Designing a minibinder for a YdhG-like protein

The target is a YdhG-like domain-containing protein from unclassified Microbacteriaceae.

Target sequence: MAAPFLDAEDYLAHQSTDQANALRTLMDAIGESFPELEVTLAWNVPHFRQGKDYVAGLSAAKDWVSFSPWSKKVMGALRDRLAGYSTTENLIRIGLDHSIDTALFIDLVAARLDEIASDSGL

Starting binder: QENEEEFLKAYYSIMKTIMEMNGFSKEETKRVLKSERFRKLFEKNGEMDDSEFYQFFLLVLAEFQQ

Predicted structure:
């Protein structure tokens, strides 16, 4: 078994150039829009977190990268904008080209943060 | 208690998502989620902290890399 990665930069360094570029594009856009979110590894993949709450998880797969807002409700709320993507209940698969709709993923993070605030009574 | 049942469903959903993010196939994911080891984790660990749960997850991953 491969050892866990040390941090998000270590994770990215072990991916292909195209995988790492796609993840950096997403993570830079999210980090710029939400500079207060913590970026860590959770479950051996990069995550944006608010305290103990997972806001977004990202990973590399074979020929795509994956994004999860950690919420079926958030996925459903933005379903119309996800029609062009391959999805599961909680994951969005994103092609490795540089044509990433970062506004969509910023909106997914914003919706997840709103959900967290509502659920925690903030 | 119903709050415990909802917590277990949430952990089940979390584990499924994590398995998929780590590149497990749908079939491998089903095997892990239906396994006695996974079921015992939730039966034993309705109050397991994240560290213990993560260590169990690493053990599950090691089984699939043989």
């Amino acid at each position: 078994m491969a050892a866990p990665f040390l941090d998000a930069e270590d994770y990215l360094a072990h991916q292909s150039t195209d995988q790492a570029n796609a993840l950096r594009t997403l993570m830079d856009a999210i980090g710029e829009s939400f500079p207060e979110l913590e970026v860590t590894l959770a479950w051996n993949v990069p995550h944006f977190r608010q305290g103990k709450d997972y806001v977004a998880g990202l990973s590399a797969a074979k020929d795509w990268v994956s994004f999860s807002p950690w919420s079926k409700k958030v996925m459903g709320a933005l379903r119309d904008r996800l029609a062009g993507y391959s999805t599961t209940e909680n994951l969005i698969r994103i092609g490795l080209d540089h044509s990433i709709d970062t506004a969509l993923f910023i909106d997914l993070v914003a919706a997840r943060l709103d959900e967290i605030a509502s659920d925690s009574g903030l | 208690q119903e709050n415990e049942e909802e917590f277990l469903k949430a952990y089940y959903s979390i584990m499924k998502t994590i398995m998929e993010m780590n590149g497990f196939s749908k079939e491998e994911t089903k095997r892990v989620l239906k396994s006695e080891r996974f079921r015992k984790l939730f039966e034993k660990n309705g109050e397991m902290d994240d560290s213990e749960f993560y260590q169990f997850f690493l053990l599950v991953l090691a089984e699939f890399q043989q």

All structures and outcomes here are computed predictions, and none has been checked by experiment.

Q: Binder Phe53 and Leu58, both in helix 4, rest against target Trp43 and Pro4, respectively. Is predicted binding diminished in the F53Y+L58S mutant?

A: No, it is enhanced, and this mutant becomes the parent sequence. Both new residues only graze Trp43, but binder Leu61 now packs against it and binder Tyr54 hydrogen-bonds to its backbone. Binder Glu20 gains a salt bridge to target Arg93, while hydrogen bonds to target Asn90 and Ser59 disappear. The binder may settle into a better position, though neither replacement can be credited alone.

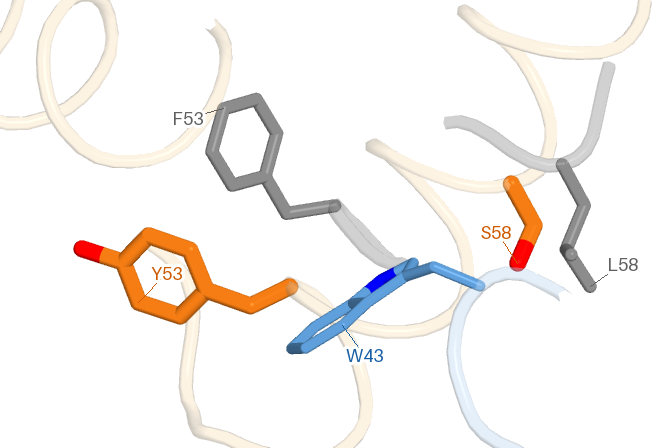
F53Y+L58S near target Trp43, with old side chains gray, new ones orange and target residues blue. Here and below, any dashes link polar atoms that lie close in one sampled model; the text goes by what most predictions agree on, which may be fewer bonds.

Q: Binder Met21, in helix 1, lies against target Gly57, Leu58, Ser59, Trp70 and Leu91. Binder Ser58 grazes Trp43, and Leu61 packs against it. How would you classify the predicted effect of M21L+S58N+L61N on affinity?

A: Affinity-reducing, with no reliable docking arrangement. Branched leucine may fit poorly where flexible methionine lay, or polar Asn61 may cover Trp43 badly, but the effects cannot be separated.

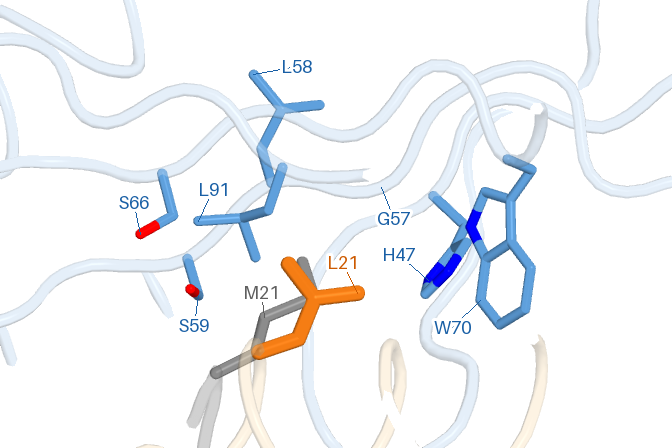
M21L among target Gly57, Leu58, Ser59, Trp70 and Leu91.

Q: Binder Asp50, in helix 4, sits near the like-charged target Asp53. Would D50E be expected to mature affinity?

A: Yes, predicted affinity improves, and the replacement is kept. Glu50 has no lasting target contact, while binder Ile14 gains packing against target Trp70. The longer side chain probably lets the negative charge move away from Asp53.

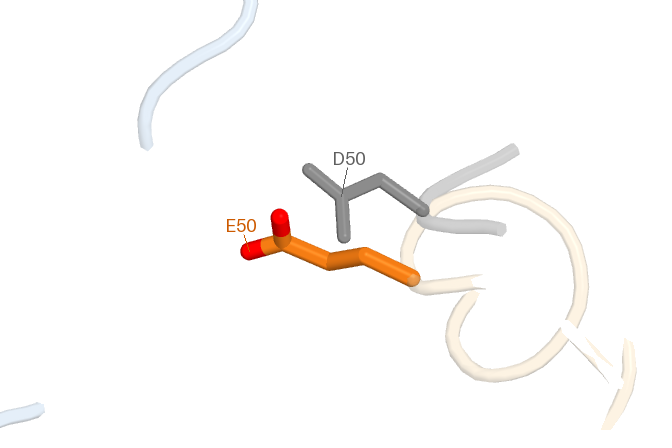
D50E, with no target residue close enough to draw.

Q: Binder Asn22, in helix 1, hydrogen-bonds to the backbone of target Trp43. Is N22A likely to make the binder stickier?

A: No, it is predicted to be less sticky. Ala22 only brushes target Met1 and Trp43. Binder Phe24 reaches Met1, but binder Ile14 leaves Trp70, and binder Tyr54 loses its bond to Trp43 and its packing against target Tyr54. Asparagine's hydrogen bond may therefore steady contacts on both helices.

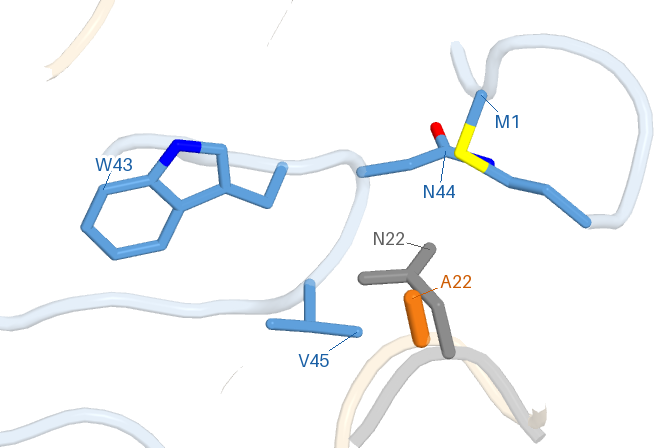
N22A beside target Met1, Trp43, Asn44 and Val45.

Q: Binder Tyr11, in helix 1, makes no consistent target contact. True or false: Y11M and the parent sequence are predicted to bind about equally?

A: False; the mutant is predicted to bind better and is carried forward. Met11 also stays off the target, so the contacts do not explain the gain.

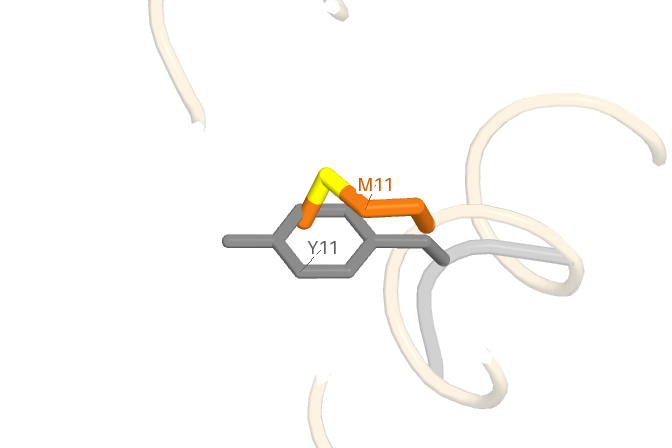
Y11M, with no target residue in close range.

Q: Binder Thr17, in helix 1, touches target Trp70, Asn90 and Leu91, while binder Phe57, in helix 4, packs against Trp43. Any predicted binding benefit from T17L+F57Y?

A: None. The pair is a large liability, and the model cannot place the binder with confidence. Both replacements add bulk at the interface, so either might crowd it.

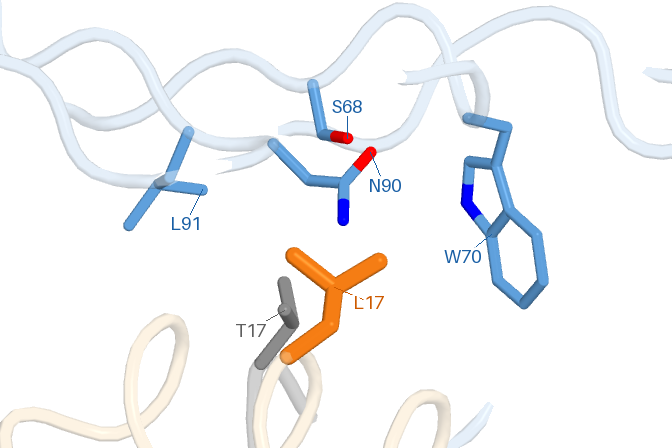
T17L near target Ser68, Trp70, Asn90 and Leu91.

Q: Binder Ile14, in helix 1, rests on target Trp70. Is predicted binding diminished in the I14Q mutant?

A: Yes, greatly, and no dependable bound arrangement emerges. A polar amide is probably a poor substitute for hydrocarbon against the tryptophan ring.

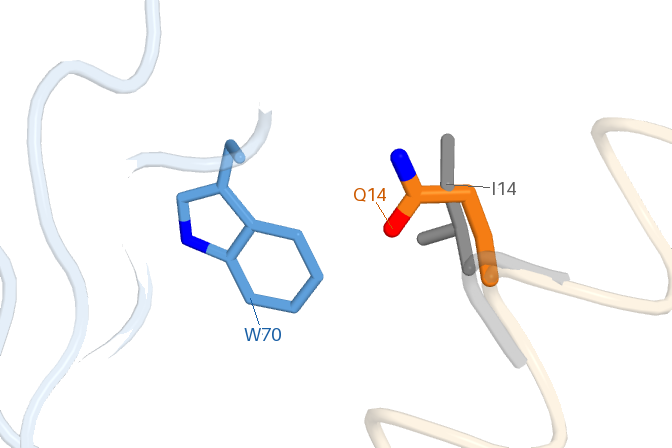
I14Q beside target Trp70, with the mutant overlaid on the earlier complex.

Q: Binder Asn22 bonds to the target's Trp43 backbone. Is N22E predicted to be affinity-enhancing, affinity-reducing or neutral?

A: Strongly affinity-reducing, with the binder's placement left uncertain. Charged glutamate cannot donate a hydrogen bond as asparagine can, and it may be repelled by backbone carbonyl oxygens.

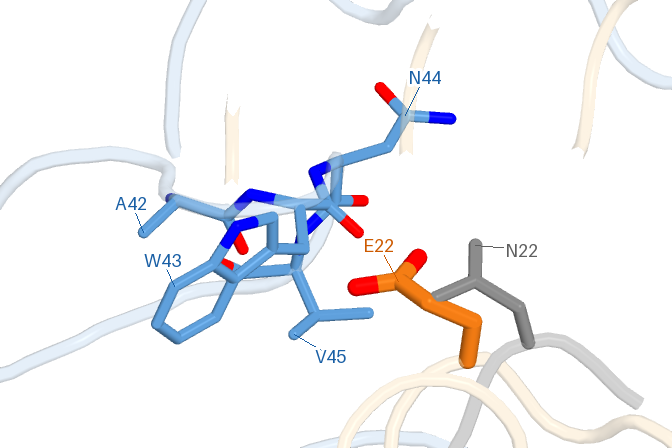
N22E near target Ala42, Trp43, Asn44 and Val45, with the mutant overlaid on the earlier complex.

Q: In binder helix 1, Met15 and Lys16 have no stable target contacts in the parent sequence, while Ile18 touches target Trp43 and Trp70. Would M15L+K16H+I18V be expected to mature affinity?

A: Yes, predicted affinity rises, and all three replacements are kept. Leu15 and His16 stay off the target, the smaller Val18 retains only Trp43, and binder Thr17 loses its packing against Asn90. These contacts do not account for the gain or show which replacement matters.

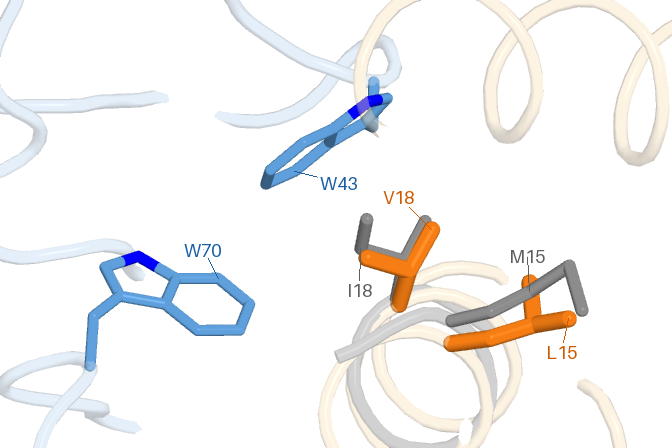
I18V and M15L, shown with target Trp43 and Trp70.

Q: Binder Thr17 now packs against target Trp70 and Leu91. Is T17V likely to make the binder stickier?

A: No, it is predicted to be far less sticky, with no convincing docked structure. Valine is about threonine's size but has a methyl in place of the hydroxyl. Together with the Leu17 mutant, this suggests that the site prefers some polarity, although Thr17 shows no hydrogen bond to the target in the parent sequence.

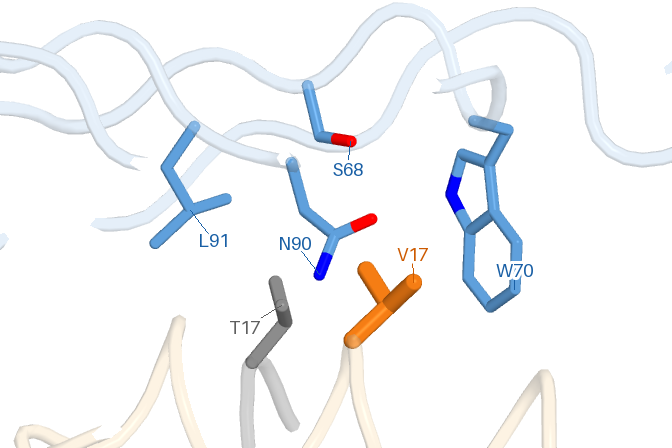
T17V near target Ser68, Trp70, Asn90 and Leu91.

Q: Binder Gln55, in helix 4, has no regular contact with the target. True or false: Q55R and the parent sequence are predicted to bind about equally?

A: False; the mutant is predicted to bind worse. Arg55 finds no target partner, and binder Thr17 regains packing against Asn90. Neither change explains the loss.

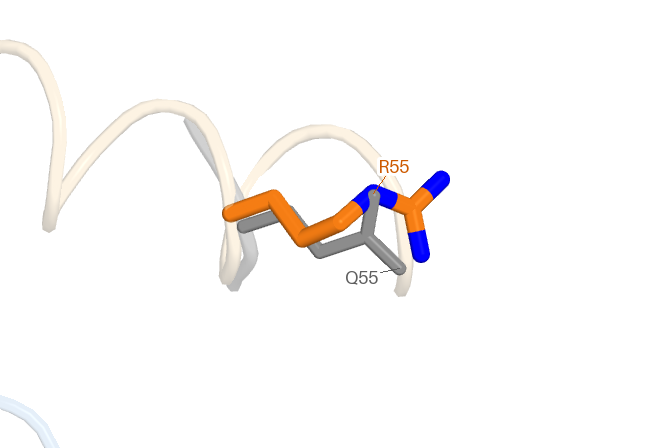
Q55R, with no target residue near enough to show.

Q: Binder Leu59, also in helix 4, makes no lasting target contact. Any predicted binding benefit from L59K?

A: None; it is a large liability. Lys59 does not engage the target either. Leucine may help hold the binder's helices together, a job that a charged side chain would do poorly.

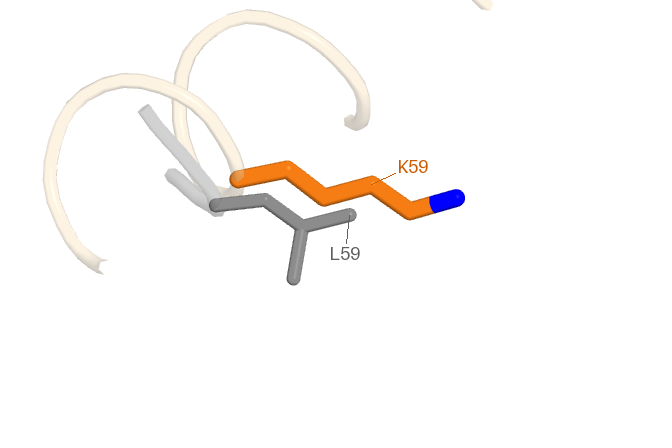
L59K, with no target residue within drawing range.

Q: Binder Asn22 still makes its hydrogen bond to the target's Trp43 backbone. Is predicted binding diminished in the N22H mutant?

A: Yes, even though His22 keeps that bond. Binder Ile14, Thr17 and Glu20 gain contacts with target Trp43, Asn90 and Thr88, respectively. However, Thr17 and Glu20 leave Leu91, and binder Ser13 loses its hydrogen bond to target Glu89. The larger ring may shift helix 1, suggesting that size matters here as well as bonding.

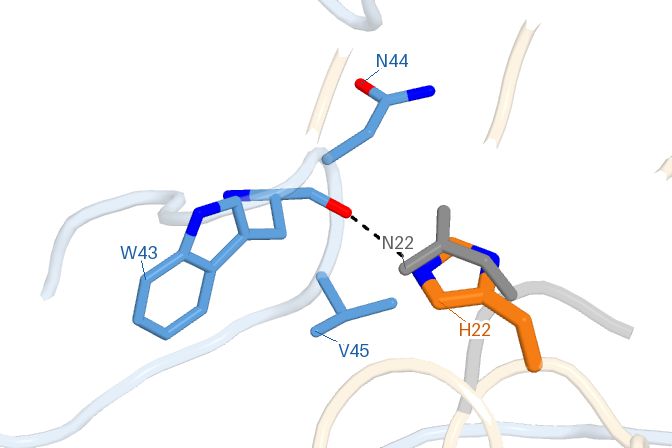
N22H beside target Trp43, Asn44 and Val45.

Q: Binder Leu33, in helix 2, has no consistent contact with the target. How would you classify the predicted effect of L33K on affinity?

A: Affinity-reducing. Lys33 also stays off the target, so the interface offers no explanation. The charge may disturb packing within the binder.

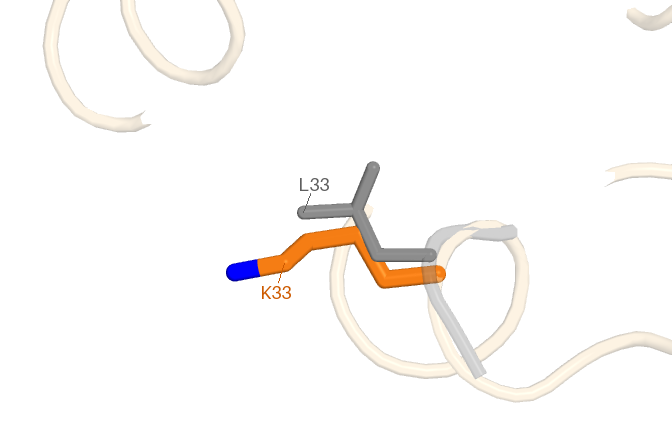
L33K, with no nearby target residue to draw.

Q: Binder Asn22 bonds to the Trp43 backbone. At the binder's tail, Gln65 brushes target Met1 and Ala2, and Gln66 brushes Met1. Would N22Y+Q65W+Q66D be expected to mature affinity?

A: No, predicted affinity erodes sharply, and the model finds no trustworthy complex. Bulky Tyr22 is a plausible cause, given the other mutants at that position, but the tail replacements may contribute.

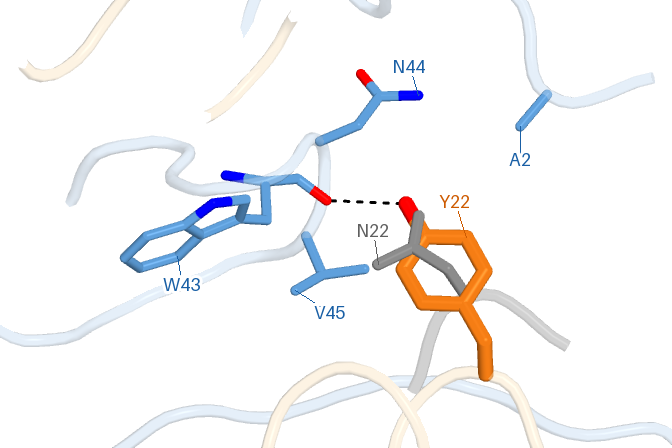
N22Y near target Ala2, Trp43, Asn44 and Val45.

Q: In binder helix 4, Ser51 and Gln55 lack stable target contacts, while Phe57 lies against target Trp43. Is S51P+Q55R+F57L likely to make the binder stickier?

A: No, it is predicted to be less sticky. Leu57 still packs against Trp43, Pro51 and Arg55 stay off the target, and binder Thr17 loses Leu91. Q55R is unfavorable alone, so the decline need not come from the proline or the lost aromatic ring.

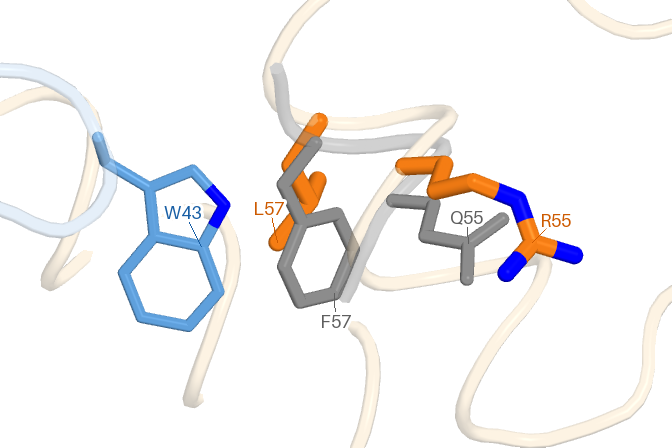
F57L and Q55R, shown with target Trp43.

Q: Binder Gln66, the last residue in the chain, only skims target Met1. True or false: Q66F and the parent sequence are predicted to bind about equally?

A: True, and the parent sequence is retained. Phe66 packs against target Ala2, Ala3 and Pro4, but contacts between two potentially mobile chain ends may add little.

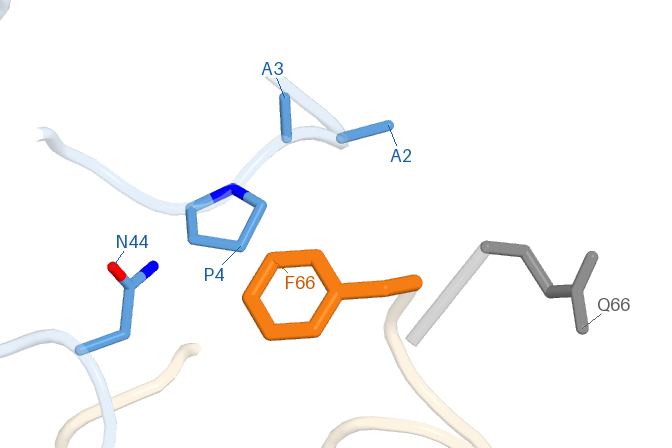
Q66F near target Ala2, Ala3, Pro4 and Asn44.

The best design overall carries Y11M+M15L+K16H+I18V+D50E+F53Y+L58S. Its modelled interface is confident, and it is predicted to bind far better than the starting binder.

Final binder: QENEEEFLKAMYSILHTVMEMNGFSKEETKRVLKSERFRKLFEKNGEMDESEYYQFFSLVLAEFQQ

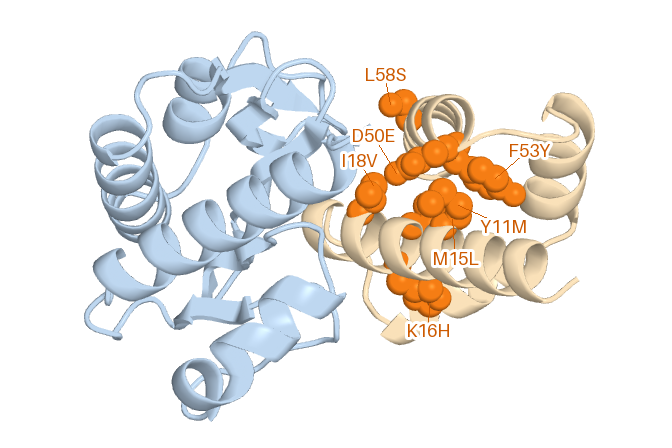
The final complex, with the target pale blue, the binder pale orange and side chains that differ from the start as orange spheres.

The predictions favor a binder that covers the target's two loop tryptophans with nonpolar or aromatic side chains. Binder Val18, Tyr54, Phe57 and Leu61 pack against Trp43, while Ile14, Thr17 and Met21 meet Trp70. Met21 also spans the target strand at Gly57, Leu58 and Ser59 and reaches Leu91.

Polar contacts complete the modelled interface. Binder Asn22 and Tyr54 hydrogen-bond to the Trp43 backbone, Ser13 bonds to target Glu89 and Asn90, and Glu20 pairs with target Arg93. The clearest preferences are for a hydrophobic residue at binder position 14, a small hydroxyl-bearing one at 17 and a compact, neutral hydrogen-bonding one at 22. At position 50, glutamate is favored over aspartate, probably because it can avoid target Asp53.

The predictions argue against glutamine at 14, a purely nonpolar side chain at 17 and any of the tested alternatives to Asn22. They also disfavor positive charges at 33, 55 and 59, even though these positions lie outside the contact surface, and show no gain from extra packing at the last residue.